User: Which surface of the zebrafish UPF0538 protein C2orf76 homolog does this nanobody cover?

Target: MMCDRAVLTVRLVRSFEHRNFKPLVFKDVNLDQTVDEFISFVKQDISVRAGLPPPFRKFDYDTLKIIHQAHGAKTNELVMSLEDDEKLILREGCRLRACGVANETELAFFKMTDYIKFKADPHSEW

Starting nanobody: EVQLLESGGGEVQPGGSLRLSCAASGFTISDYETSWYRQAPGKQREWVSTILRSGKTYYAESVKGRFTISRDNAKNTLYLQMSSLRAEDTAVYYCAKLGSGRRQLWPVPGPVYWGQGTLVTVKP

Here is the predicted structure of the unmutated complex.
């Protein structure tokens, strides 16, 4: 019971460039479900969630990545490494627990092609 | 020193095919995410395709189904196989290497290393 249920924070990333994201908290998450099952659950939830702006509701999120939140990070900040994608991006067909998801894990939920473009954006500033 | 050298551009008729190559030196191509970009005259540079370290590939919607990115680790070379070419594909094509990652407190892009470009012209 207590070891089988988790609280996860899922940060919906509508835009990396403009830091347009919203955190959602999911309680009683079964970590033995697959990544695909959890993605489906989250997308169904956001389609009917009250108070979520329309741009966040219809966006084609497809990728979950474990994020490390720096101590003292502000609530409105997305603190995510652009490193270690092989380890931190949840693999399709994998179970959440096997992918390293645990109680109180924070995840970013985004469109992979947006992430790729953001990482290699020729107009990005250093 | 990281260097990227594109080749294989040229003139082609609509519906034709070309294969672009990008010879990499100063790094092992399979250890990094590498991409193709293009820039048409008077337009901003746009993303075309990316191959991840894992070998997984992604494409811009405008080229999906027509272009294939690949690499040959033994030759340390990135490729872009282009088919069903259209006039709107006319551009200078660049290969790009995302720099070595740094741990960041927020998602800020790292440096991008660019090649010199190779011109592809699809006749109207």
């Amino acid at each position: 019971m207590m070891c089988d249920r988790a609280v996860l924070t899922v940060r919906l990333v509508r835009s990396f460039e403009h830091r347009n994201f919203k955190p959602l908290v999911f309680k009683d998450v079964n970590l033995d479900q697959t990544v695909d099952e959890f993605i489906s659950f989250v997308k169904q939830d956001i389609s009917v969630r009250a108070g979520l702006p329309p741009p966040f509701r219809k966006f084609d999120y497809d990728t979950l990545k474990i994020i490390h939140q720096a101590h003292g990070a502000k609530t409105n900040e997305l603190v995510m490494s652009l490193e270690d994608d092989e380890k931190l991006i949840l693999r399709e067909g994998c179970r959440l627990r096997a992918c390293g998801v645990a109680n109180e894990t924070e995840l970013a939920f985004f469109k992979m092609t947006d992430y790729i473009k953001f990482k290699a954006d020729p107009h990005s500033e250093w | 020193e990281v260097q990227l050298l594109e080749s294989g551009g040229g003139e082609v008729q609509p519906g034709g095919s070309l294969r672009l190559s990008c010879a990499a030196s100063g790094f092992t191509i399979s250890d990094y995410e590498t991409s193709w970009y293009r820039q048409a005259p008077g337009k901003q540079r746009e993303w075309v395709s990316t191959i991840l370290r894992s070998g997984k590939t992604y494409y811009a919607e405008s080229v999906k189904g027509r272009f294939t990115i690949s690499r040959d680790n033994a030759k340390n070379t990135l490729y872009l196989q282009m088919s069903s070419l259209r006039a709107e594909d006319t551009a200078v094509y660049y290969c790009a290497k995302l720099g070595s990652g740094r741990r960041q407190l927020w998602p800020v892009p790292g440096p991008v290393y660019w090649g010199q470009g190779t011109l592809v012209t699809v006749k109207p």

Advisor: The modelled site spans target residues around F16–F21, L78–E86 and M112–W126, although the starting nanobody has no reliable placement. All structures and outcomes here come from prediction, not experiment. Numbering is sequential along each chain, not an antibody scheme.

User: What does G110→L in CDR3 do?

Advisor: The glycine has no dependable contacts to compare. This variant outperforms the start by a wide margin in silico and becomes the reference. L110 rests against target L82 and forms backbone hydrogen bonds with target K119 and D121. Leucine probably supplies a hydrophobic anchor while restraining the loop.

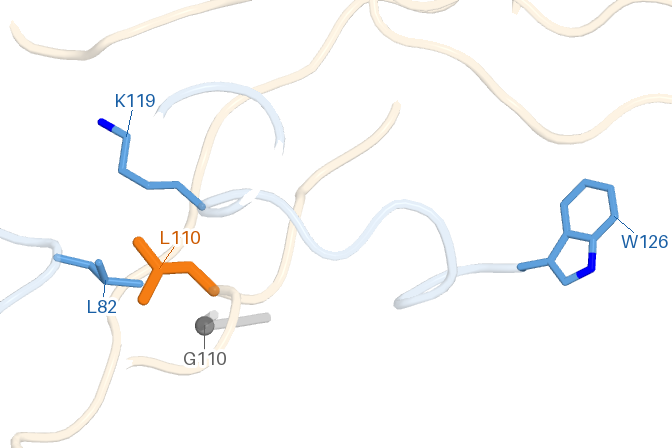
G110→L, with the old residue gray, the new orange, and target L82, K119 and W126 blue. The close-ups each come from a single predicted structure, whose polar contacts are dashed; some don't hold up in repeat predictions, and the text doesn't count them.

User: And W106→L with V112→T, both in CDR3?

Advisor: W106 touches target R19, F21, E77 and L78; V112 touches target A120 and bonds through its backbone to S124. The pair is predicted to be neutral, so the reference stays. L106 retains only R19, while T112 keeps the S124 bond and adds one to target D121. Gains may offset losses.

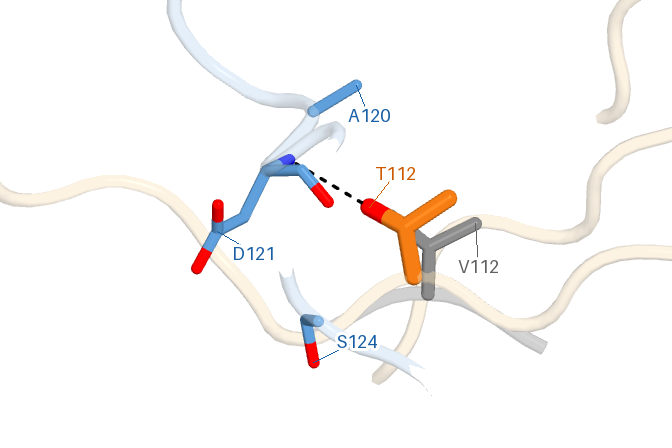
V112→T beside target A120, D121 and S124.

User: What about L52→W in CDR2?

Advisor: L52 lies against target M112. The prediction is neutral, and leucine stays. Tryptophan also reaches target D85, E86 and I89, but other binder residues lose contacts with target T113, I116 and K119, perhaps cancelling the gain.

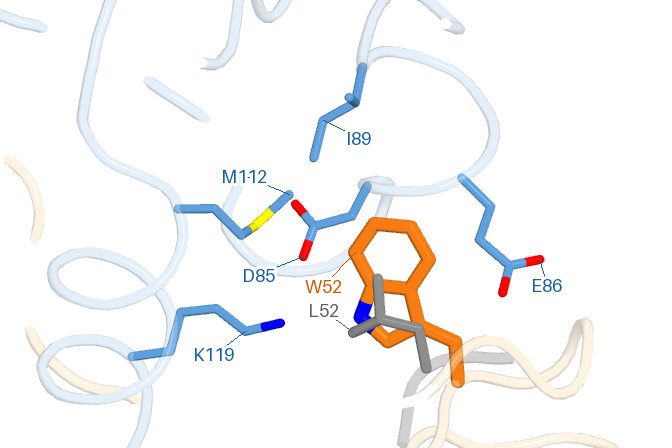
L52→W beside target D85, E86, I89 and M112.

User: How do W106→H and L110→E fare together?

Advisor: W106 meets the target patch around F21, and L110 meets target L82. This variant is predicted to be strongly deleterious, with no trustworthy pose. A charge against L82 is a plausible cause, but the mutations cannot be separated here.

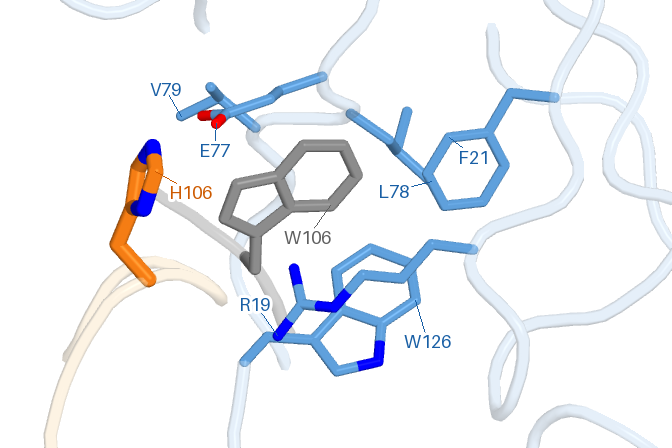
W106→H near target R19, F21, E77 and L78.

User: And T50→F in CDR2 with V112→Y?

Advisor: T50 touches target I116, and V112 target A120. The pair underperforms severely in silico, and its placement becomes uncertain. Either aromatic ring might crowd a space suited to a small side chain.

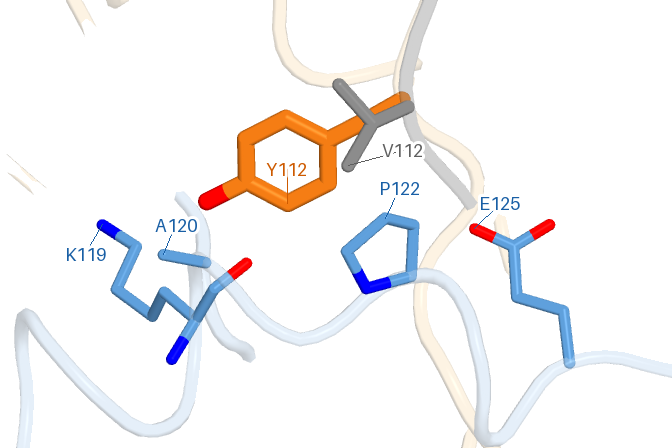
V112→Y near target K119, A120 and P122, with the old binder overlaid on the new pose.

User: What happens with P109→W in CDR3?

Advisor: P109 contacts target F118 and D121. The mutation is predicted to be deleterious. Tryptophan keeps only D121, and binder L110 and V112 lose backbone bonds to target D121 and S124. Its bulk may displace the loop.

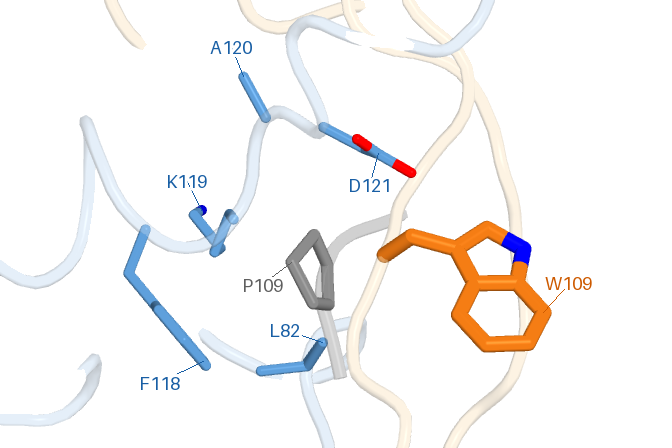
P109→W beside target F118, K119 and D121.

User: And L105→R, also in CDR3?

Advisor: L105 only grazes target E77, L78 and V79. Arginine is predicted to be beneficial and joins the reference. It brushes the same residues just as lightly, so contacts do not explain the gain. Positive charge may suit this acidic neighborhood.

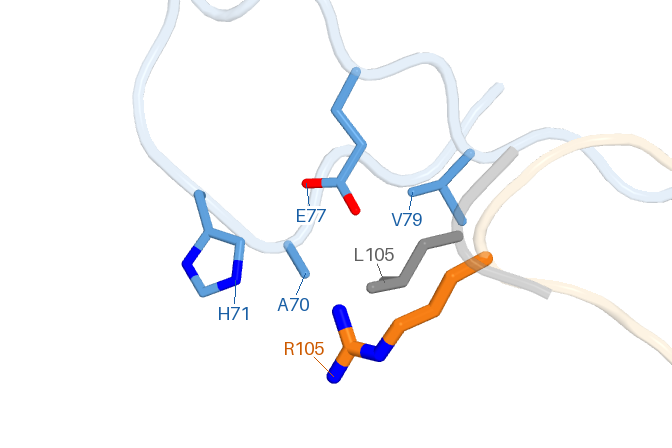
L105→R near target A70, H71, E77 and V79.

User: What about S54→T in CDR2 with P109→R?

Advisor: S54 has no consistent partner, while P109 touches target F118 and D121. The variant outperforms the reference in silico, and both mutations carry forward. T54 meets target E86. R109 bonds to the target F118 backbone and lies along F118, A120, D121 and P122. Binder Q104 and W106 also gain backbone pairing with target L82 and M80, suggesting a better seated loop, though this comparison cannot credit either mutation alone.

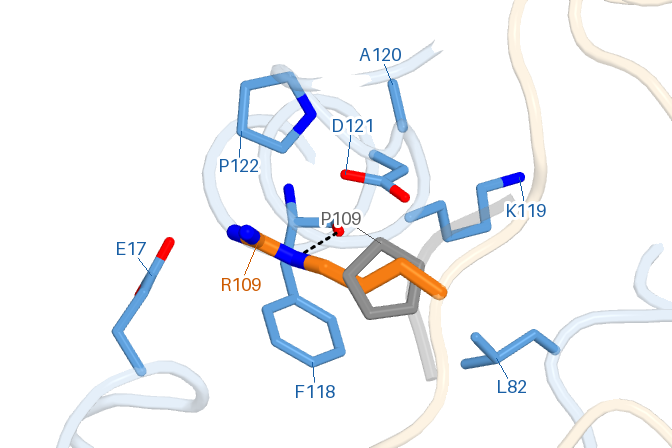
P109→R beside target F118, A120, D121 and P122.

User: How does L110→M compare?

Advisor: L110 contacts target L82 and pairs with the backbone of K119 and D121. Methionine underperforms in silico. It preserves those interactions, so the cause is unclear, although binder W106 loses target F21. Branched leucine may hold the loop more precisely.

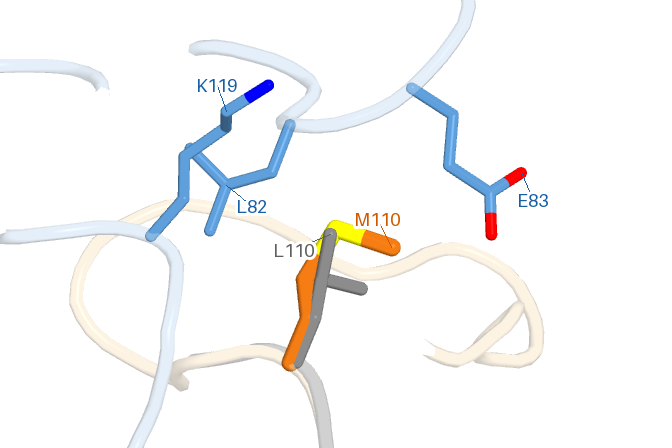
L110→M beside target L82, E83 and K119.

User: And L110→D?

Advisor: This replaces the same hydrophobic contact with target L82, and the predicted effect is strongly deleterious. Aspartate sits near target E83 and the pose shifts, probably reflecting both charge repulsion and lost packing.

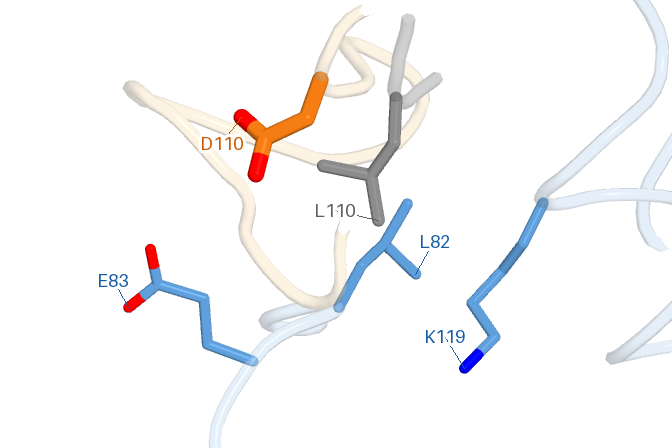
L110→D beside target L82, E83 and K119.

User: What does V112→K do?

Advisor: V112 now touches target A120 and S124, with a backbone bond to the latter. Lysine underperforms badly in silico. It keeps A120 and bonds to target D121, but loses S124 as the binder moves. The long, charged chain may not fit the original arrangement.

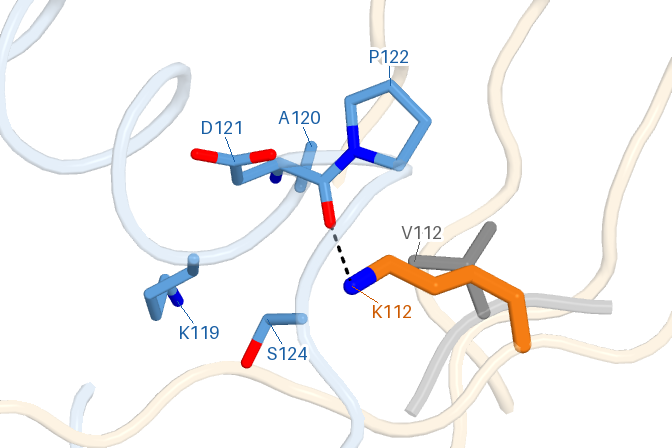
V112→K near target A120, D121, P122 and S124.

User: And V112→E?

Advisor: Valine's partners are again target A120 and S124. Glutamate is predicted to be highly deleterious, leaving no reliable pose. Since both charges fare poorly, the position probably favors something compact and uncharged.

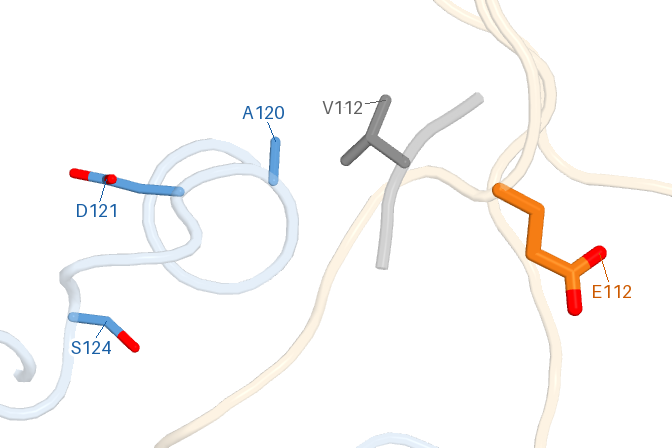
V112→E near target A120, D121 and S124.

User: What about R105→K?

Advisor: In this reference, R105 leans on target V79. The swap is predicted to be neutral, and arginine stays. Lysine touches target M80 instead, consistent with charge mattering more than the exact contact.

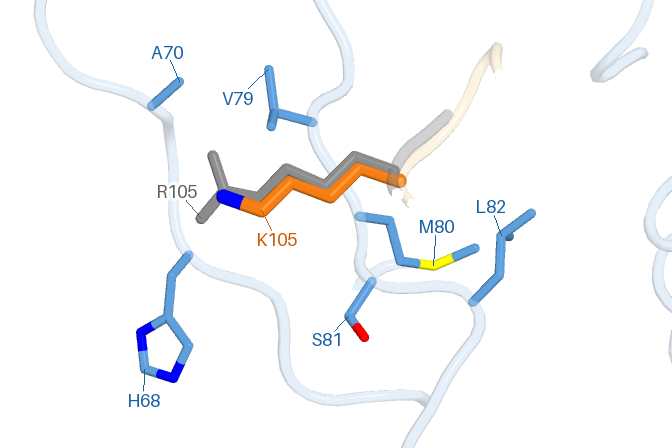
R105→K near target V79, M80 and S81.

User: And P111→L in CDR3?

Advisor: P111 makes only glancing contact with target S124. Leucine underperforms in silico. It reaches target E125, but the backbone pairing with target M80 and L82 disappears. Proline may serve mainly to shape the loop.

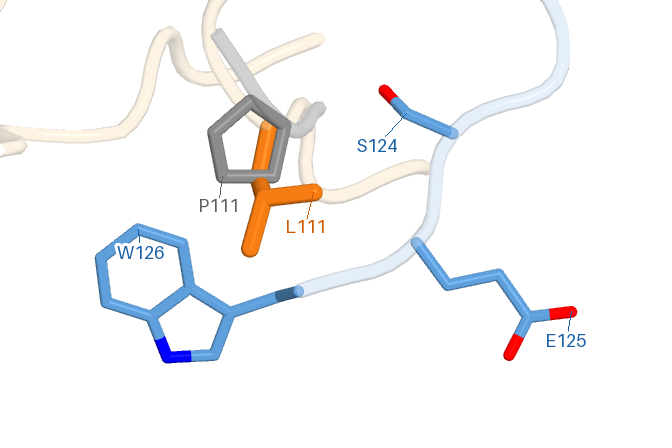
P111→L beside target S124, E125 and W126.

User: What does W106→L do alone?

Advisor: W106 now nestles among target F16, R19, F21, L78 and F118, bonding to the backbones of F16 and M80. The mutation is predicted to be deleterious. Leucine retains F21, L78 and F118 and bonds to R19, but loses the F16 and M80 bonds. It may fill this patch less well.

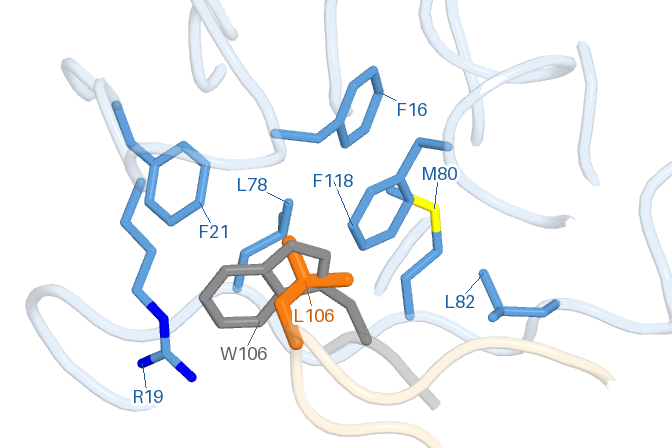
W106→L among target F16, R19, F21, L78 and F118.

User: And S100→E with W106→I, both in CDR3?

Advisor: S100 skims target E83, while W106 occupies that broad patch. Together they are predicted to be neutral, and neither is kept. E100 still only skims E83, and I106 touches just target V79. Binder R109 and L110 gain contacts with target E17 and E83, but these do not clearly explain why losing tryptophan is tolerated.

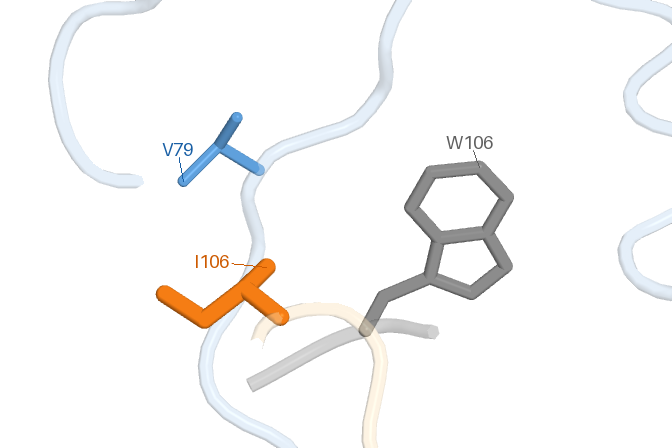
W106→I beside target V79, with the old binder overlaid on the new pose.

User: What about R109→P?

Advisor: R109 runs along target F118, A120, D121 and P122. Restoring proline underperforms in silico. Only its D121 contact remains, and the backbone pairing with target M80 and L82 is lost. Because binder T54 is unchanged, this supports a contribution from arginine itself.

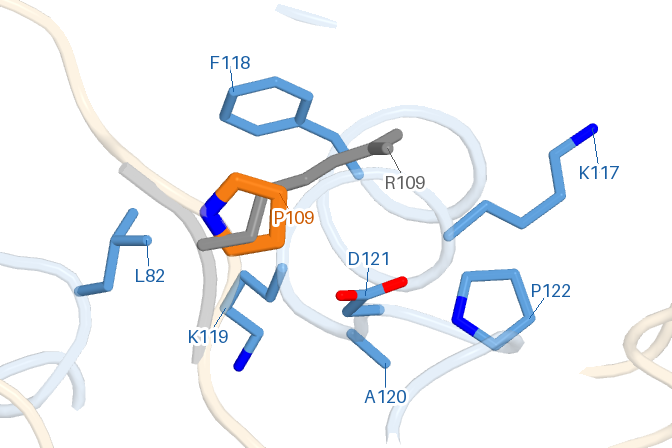
R109→P beside target F118, A120, D121 and P122.

User: Which design is best overall?

Advisor: The reference carrying S54→T, L105→R, P109→R and G110→L, which far outperforms the start in silico and has a confidently predicted interface.

Final nanobody: EVQLLESGGGEVQPGGSLRLSCAASGFTISDYETSWYRQAPGKQREWVSTILRTGKTYYAESVKGRFTISRDNAKNTLYLQMSSLRAEDTAVYYCAKLGSGRRQRWPVRLPVYWGQGTLVTVKP

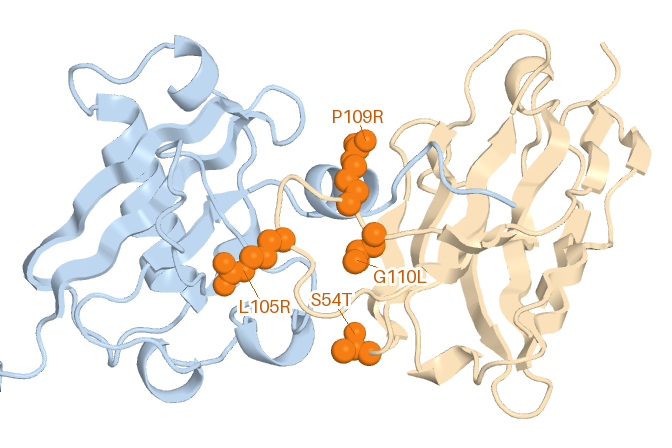
The final complex, with the target pale blue, the binder pale orange and mutated side chains as orange spheres.

User: What does this target want from a binder?

Advisor: The predictions favor a CDR3 that pairs with the target backbone at M80, L82, K119 and D121. On the binder, they favor leucine at 110 against target L82, arginine at 109, proline at 111, compact valine at 112 and a positive side chain at 105. Tryptophan at 106 beats leucine alone, though some paired replacements are tolerated. Binder W47, T50 and Y58 cover the target helix around I116, while binder E33 and R53 form salt bridges with target K119 and E86.

The predictions disfavor acidic residues or methionine at binder position 110, either charge at 112, tryptophan at 109, and aromatic rings introduced together at 50 and 112. Extra contacts appear to help little when they cost the loop its backbone pairing.